The target is TnpV, a protein from Bacillota, and the sequence used here may be just one domain of it. The binding site is largely helical, with hydrophobic side chains among polar and acidic ones and a few loop residues alongside.

Target sequence: MKQAVELNYKERDWIMYPDIQNSNSREADETPLGKYGQMALSYLKEYHPHRYTYLLMEGELLPTMHRVNEEAHNYLNTIMEQMLKNDPISDPSDTYRSYQHRMQLMATAEEITLAEIVYKPR

The binder is a 118-residue nanobody, numbered sequentially along its chain, and it starts as: QVQLQESGGGLVQPGGSLRLSCAASGSTSSIRAMGWYRQVPGKERELVATILRNGGTTFADSARGRFTISRGNAKNTVYLQMNNLKPEDTAVYYCWSFINDGTIRETWGQGTQVTVSS

Backbone model:
Amino acid sequence: MKQAVELNYKERDWIMYPDIQNSNSREADETPLGKYGQMALSYLKEYHPHRYTYLLMEGELLPTMHRVNEEAHNYLNTIMEQMLKNDPISDPSDTYRSYQHRMQLMATAEEITLAEIVYKPR
Amino acid sequence: QVQLQESGGGLVQPGGSLRLSCAASGSTSSIRAMGWYRQVPGKERELVATILRNGGTTFADSARGRFTISRGNAKNTVYLQMNNLKPEDTAVYYCWSFINDGTIRETWGQGTQVTVSS
Repeated sequence: MKQAVELNYKERDWIMYPDIQNSNSREADETPLGKYGQMALSYLKEYHPHRYTYLLMEGELLPTMHRVNEEAHNYLNTIMEQMLKNDPISDPSDTYRSYQHRMQLMATAEEITLAEIVYKPR
Repeated sequence: QVQLQESGGGLVQPGGSLRLSCAASGSTSSIRAMGWYRQVPGKERELVATILRNGGTTFADSARGRFTISRGNAKNTVYLQMNNLKPEDTAVYYCWSFINDGTIRETWGQGTQVTVSS
């Protein structure tokens, strides 16, 4: 049985915020979305409002955003493993260069993850 | 499967500019990102700049503000515009591609020498 979903708003600082508490999963309603889940939610709401409304009405919005967050972290980790395998940090005594190397790879891996996982219509 | 061909390297004075080009061929529809590494002899190579399929870019701190990266009209050619070049930019520059067709792979080109010297 599909749960009827009602969008509730809480007013803060003259801005109405949706209070999404009628998903098909109590755990999803009570768990923070995480970075990529929150980014995906904002993206879907702004750029794909018909998909946003559909998932909200089906009670699947928050569960879907949680899956996006998990997929994004898994993809990011997989990309980082591949990039470090082909371009390993070879001199641990040069800690500053090692840090810069990892940060540059991470920035690239994150942009790929955002483009391919997070910023997608759901 | 993907082959990369660099061009545009050379000798330039400090403060000068160079434009590197990289043309990709083969299974190019699987390319998700392209970019440039550089390597000074005896040191590890460094990721300098990337451009994603959607146009997003990243830059190393040493390149930010001086280098730009862009894609040609056919989407299989990438350009690195290097301005205000410094002696520490002297390196072999390698075109790089990130490929995902169900399996994640990387490919590098043969490299092109950039020398910044007075």

All structures and binding effects described here are predictions made in silico, not measurements.

At the start, the binder's CDR3 lies against target residues from Y75 to N86, its CDR1 and CDR2 meet the stretch from T108 to E116, and its framework reaches the loop holding D87 and S90. Mutations are always in the binder, and each mutant is compared with the parent, the best design up to that point.

The first mutant, R32K+T58H+I104M, is a far poorer predicted binder. In the parent, CDR1's R32 forms a salt bridge with target E116, CDR2's T58 hydrogen-bonds to T108, and CDR3's I104 rests on Y75, T78 and Q82. The mutant cannot be placed reliably on the target, and no single mutation can be blamed.

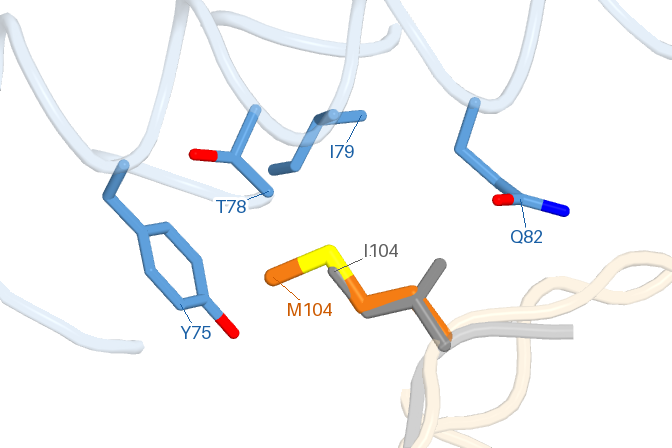
I104M beside target Y75, T78, I79 and Q82, with the old side chain gray, the new one orange and target residues blue. Each close-up shows one of several predicted models, with close polar atoms joined by dashes; a bond that most other predictions lack is treated as absent in the text.

I99V, in CDR3, underperforms in silico. Neither isoleucine nor valine holds a steady contact with the target, but the salt bridge from binder R45 to target D87 disappears. The effect may be indirect, perhaps through the shape of the loop.

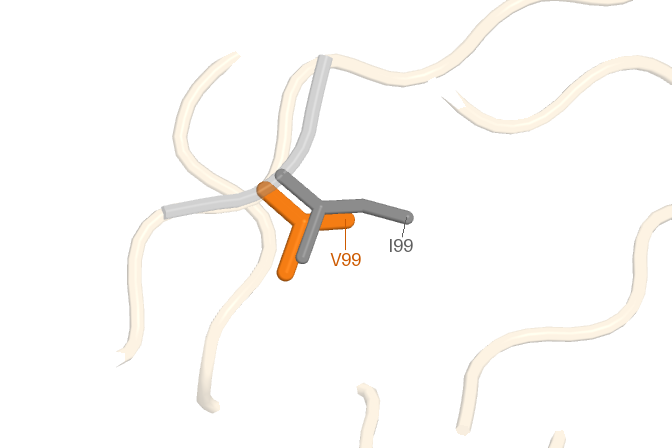
I99V, with no target residue near enough to draw.

With W96F, the nanobody is expected to be a much weaker binder. The tryptophan, at the base of CDR3, lies against target M83, whereas the phenylalanine mutant has no dependable binding pose. The larger ring may fill space or support the loop in a way the smaller cannot.

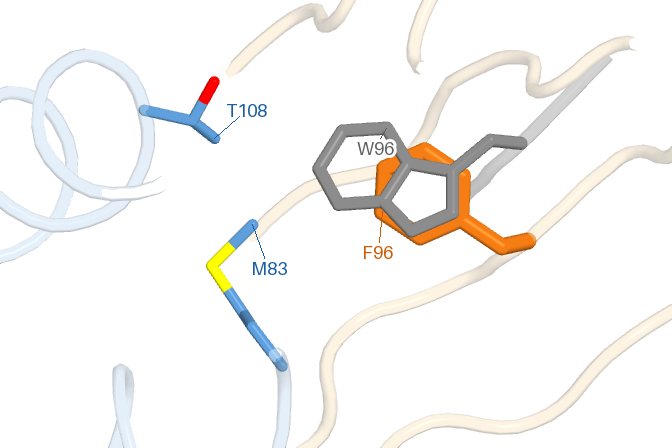
W96F with target M83 and T108.

T58I+I104L+E106M comes out ahead in the prediction and becomes the parent. I58 gives up the hydrogen bond to target T108 but stays against E111, while L104 keeps Y75 and T78 and trades Q82 for I79. In CDR3, E106 touched target M83 and hydrogen-bonded to N86; M106 lies along Q82, M83 and N86, and its backbone hydrogen-bonds to Q82. An uncharged, greasy chain plausibly suits M83 better, though the mutations cannot be credited separately.

Elsewhere, binder Y37 gains a hydrogen bond to target D87, L47 reaches T108, and R53 pairs with E116. The binder's R45 salt bridge and its N100 hydrogen bond to target Y75 are lost.

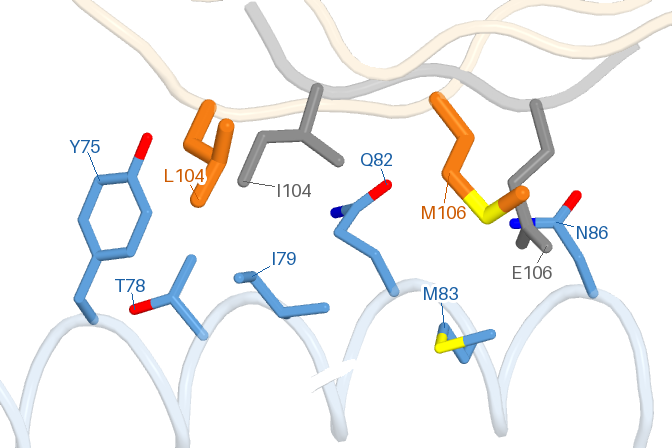
I104L and E106M among target Y75, T78, I79, Q82, M83 and N86.

R32K+R53S+F98I is about level with the parent in silico and is not kept. K32 rests on target E116 as arginine did. In CDR2, S53 replaces a salt bridge to E116 with a hydrogen bond and removes a positive charge near target K120. In CDR3, F98 covered target I79, Q82, M83 and I112, but I98 only grazes I79 and I112. Gains and losses may cancel.

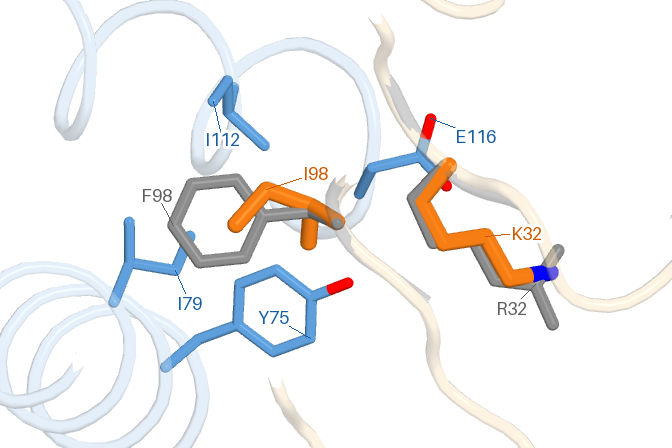
F98I and R32K with target Y75, I79, I112 and E116, the old binder laid onto the new pose.

The CDR3 mutant R105F is a poorer predicted binder. Both side chains merely brush target Q82, so the contacts do not explain the drop.

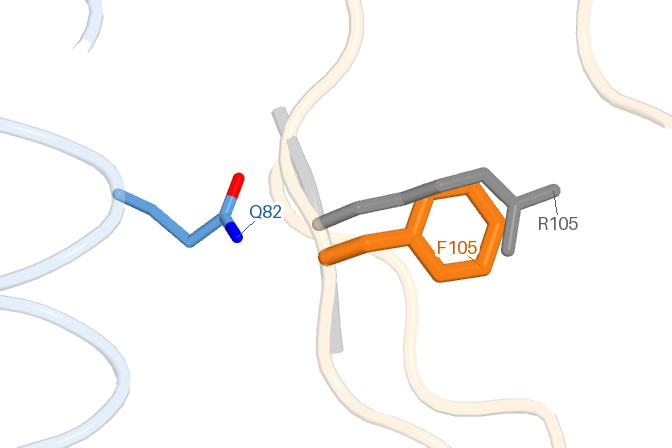
R105F near target Q82.

R32K+L52R+R105Y falls far behind in the prediction. In the parent, R32 touches target E116, R105 skims Q82, and CDR2's L52 sits on E111 and I112. No trustworthy complex emerges for the mutant. Arginine might seem a natural partner for E111, but any such benefit fails to show in this combination.

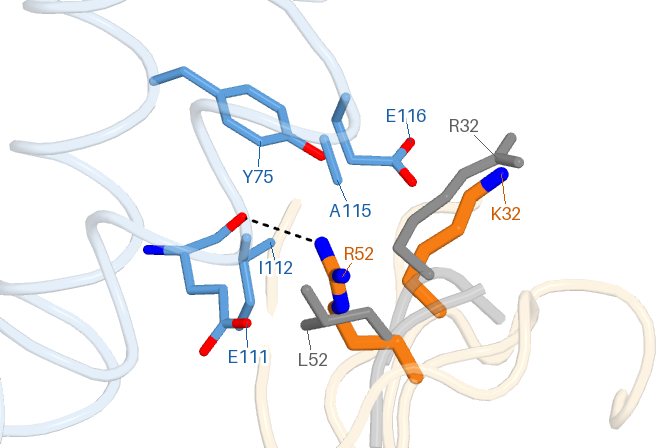
L52R and R32K near target Y75, E111, I112, A115 and E116.

M106Y underperforms by a wide margin in silico. Tyrosine still meets target M83 and N86 but loses both the packing and the backbone hydrogen bond at Q82. Binder F98 also leaves M83, and the links from binder Y37 and E44 to target D87 and R97 break. A rigid ring probably cannot follow this surface as flexible methionine does.

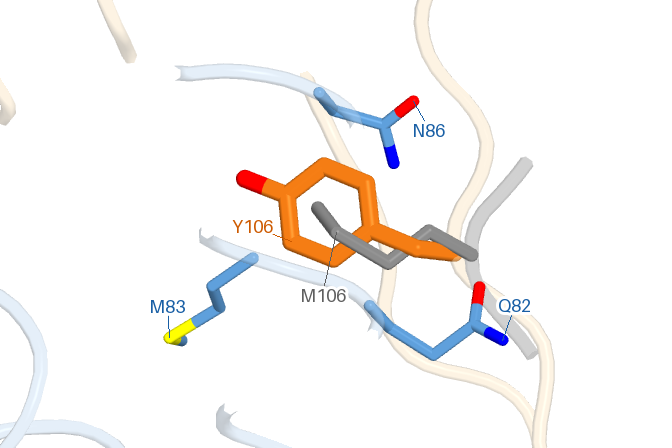
M106Y against target Q82, M83 and N86.

L104Y is expected to be a much weaker binder. The ring keeps target Y75 and T78 but misses I79, which leucine reached. Binder F98 loses Q82, and the same links to D87 and R97 break, despite some new contacts elsewhere. The bulkier residue seems to shift the whole interface.

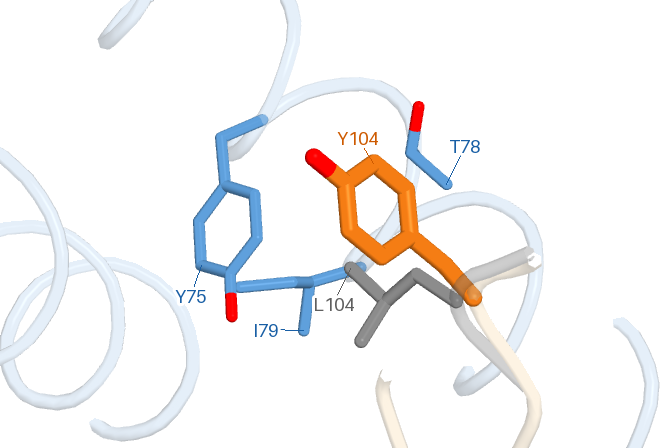
L104Y against target Y75, T78 and I79.

R32L+L52Y+L104I comes out behind in the prediction. L32 adds target I112 to its contact with E116, Y52 adds T108 to E111 and I112, and I104 touches the same residues as leucine. Wider contact is therefore no guarantee of a better prediction, and the responsible mutation remains unclear.

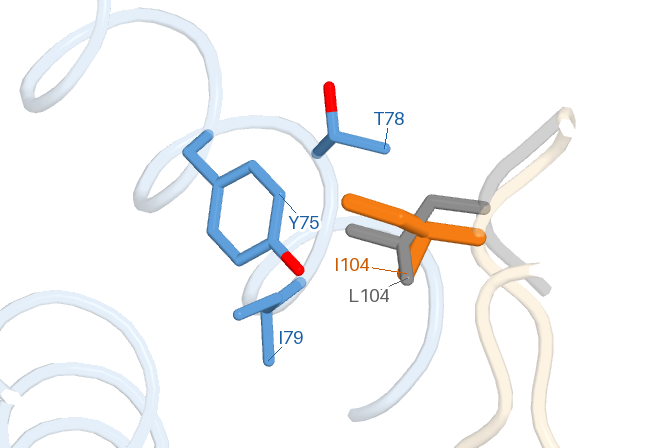
L104I with target Y75, T78 and I79.

F98Y+R105H+M106W is a much poorer predicted binder. Position 105 hardly meets the target, but the parent's F98 and M106 both lie on target Q82 and M83. The mutant finds no reliable pose, possibly because an added hydroxyl and a large ring crowd that shared patch.

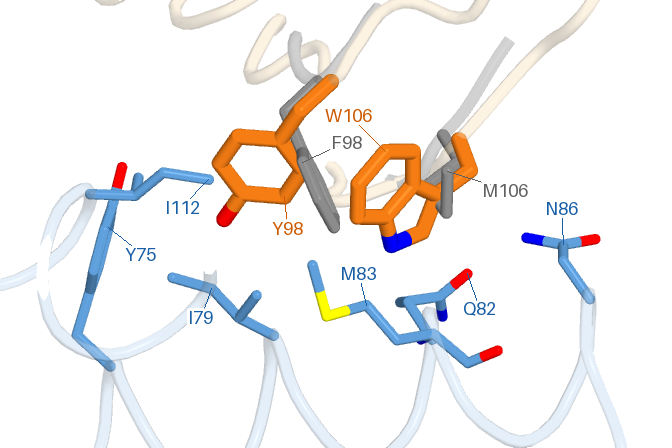
F98Y and M106W among target Y75, I79, Q82, M83, N86 and I112.

For I58V+F98A+R105Q, the prediction is far worse than for the parent. The mutations shorten the side chain on target E111, remove the ring bridging I79, M83 and I112, and replace the arginine skimming Q82. The complex becomes uncertain. A cavity left at position 98 is a plausible cause, but it is not tested alone.

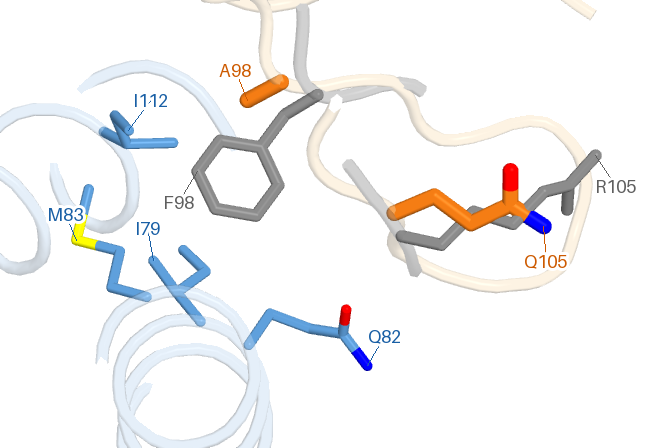
F98A and R105Q with target I79, Q82, M83 and I112.

R53S+N100S+T103P outperforms the parent in silico and replaces it. S53 again hydrogen-bonds to target E116 in place of the salt bridge, without arginine's like charge near K120. In CDR3, N100 only grazed target Y75, and S100, T103 and P103 make no steady contact. Binder L52 now reaches A115, and I58 reaches T108. Relief of repulsion may help, as may a loop stiffened by proline, but their shares are unknown.

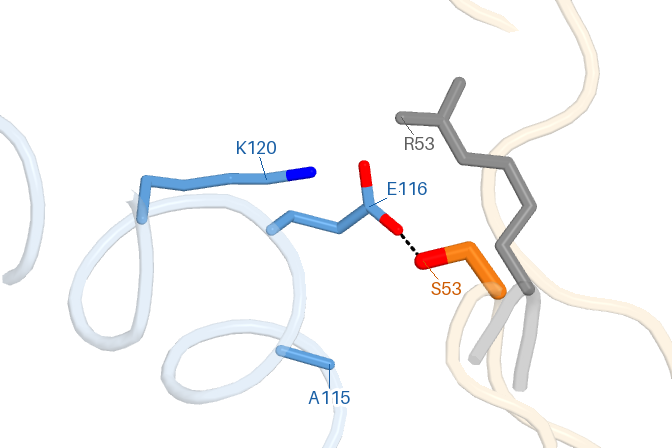
R53S near target A115, E116 and K120.

R32Y is expected to bind far more weakly. Arginine lay against target E116, whereas tyrosine settles on Y75, and binder Y37 loses its hydrogen bond to D87. A positive chain may matter beside this acidic residue even without a steady salt bridge.

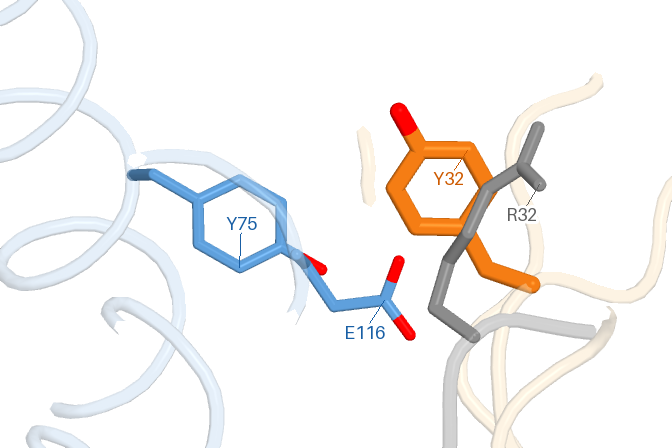
R32Y with target Y75 and E116.

L52S is a better predicted binder and becomes the parent. Leucine touched target E111, I112 and A115; serine keeps only E111 but hydrogen-bonds to it. Binder T50 gains a hydrogen bond to T108, N54 meets A115, and R45 meets D87, while I58 leaves T108. A small polar residue may let CDR2 settle more closely, which fits the poorer showing of the combinations carrying arginine or tyrosine here.

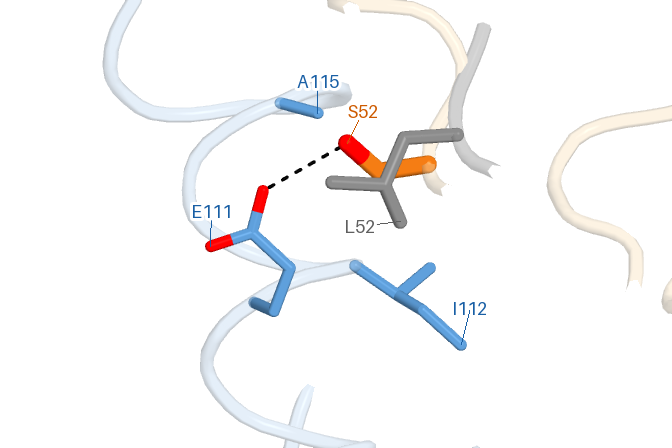
L52S beside target E111, I112 and A115.

R32L on its own lags far behind in the prediction. The parent's arginine rests on target E116, and with leucine no convincing pose is found. As with tyrosine, losing the positive charge is a likely reason.

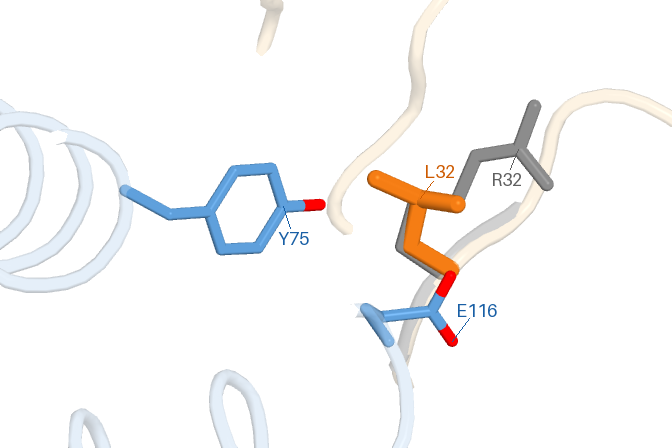
R32L near target Y75 and E116, the mutant laid onto the parent's pose.

L104R underperforms heavily in silico. Leucine lies on target Y75 and T78, while the arginine mutant cannot be positioned with confidence. A long, charged chain probably suits this patch less than a compact hydrophobic one.

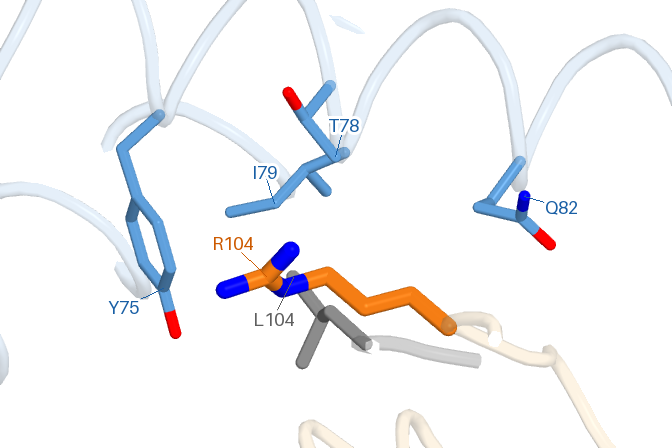
L104R near target Y75, T78, I79 and Q82.

The best design overall carries L52S+R53S+T58I+N100S+T103P+I104L+E106M. It is a far better predicted binder than the starting nanobody, and its interface is modelled with confidence.

Final sequence: QVQLQESGGGLVQPGGSLRLSCAASGSTSSIRAMGWYRQVPGKERELVATISSNGGTIFADSARGRFTISRGNAKNTVYLQMNNLKPEDTAVYYCWSFISDGPLRMTWGQGTQVTVSS

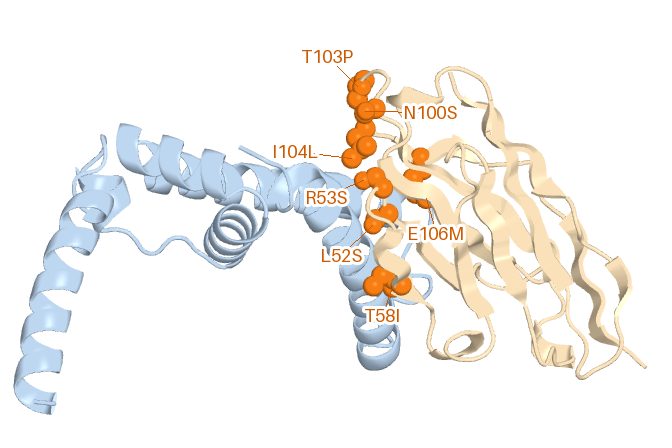
The final complex, with the target pale blue, the binder pale orange and side chains that differ from the start as orange spheres.

For this target, the predictions favor hydrophobic side chains of the right shape in CDR3: leucine at 104 on target Y75 and T78, flexible methionine at 106 along Q82, M83 and N86, and phenylalanine at 98 spanning I79, M83 and I112, although isoleucine there is tolerated in one combination. Toward the acidic E111 and E116, they favor small hydrogen-bonding serines at binder positions 52 and 53, with isoleucine at 58 and a positive residue at 32, where arginine is best supported. The framework completes the modelled interface, with binder Y37, E44, R45 and W108 engaging target N86, D87, S90 and R97.

The predictions argue against tyrosine at 104 or 106, arginine at 104, leucine or tyrosine at 32, and phenylalanine in place of W96. They also favor keeping I99 and R105, since replacing either has a computed cost even though they have little or no contact with the target.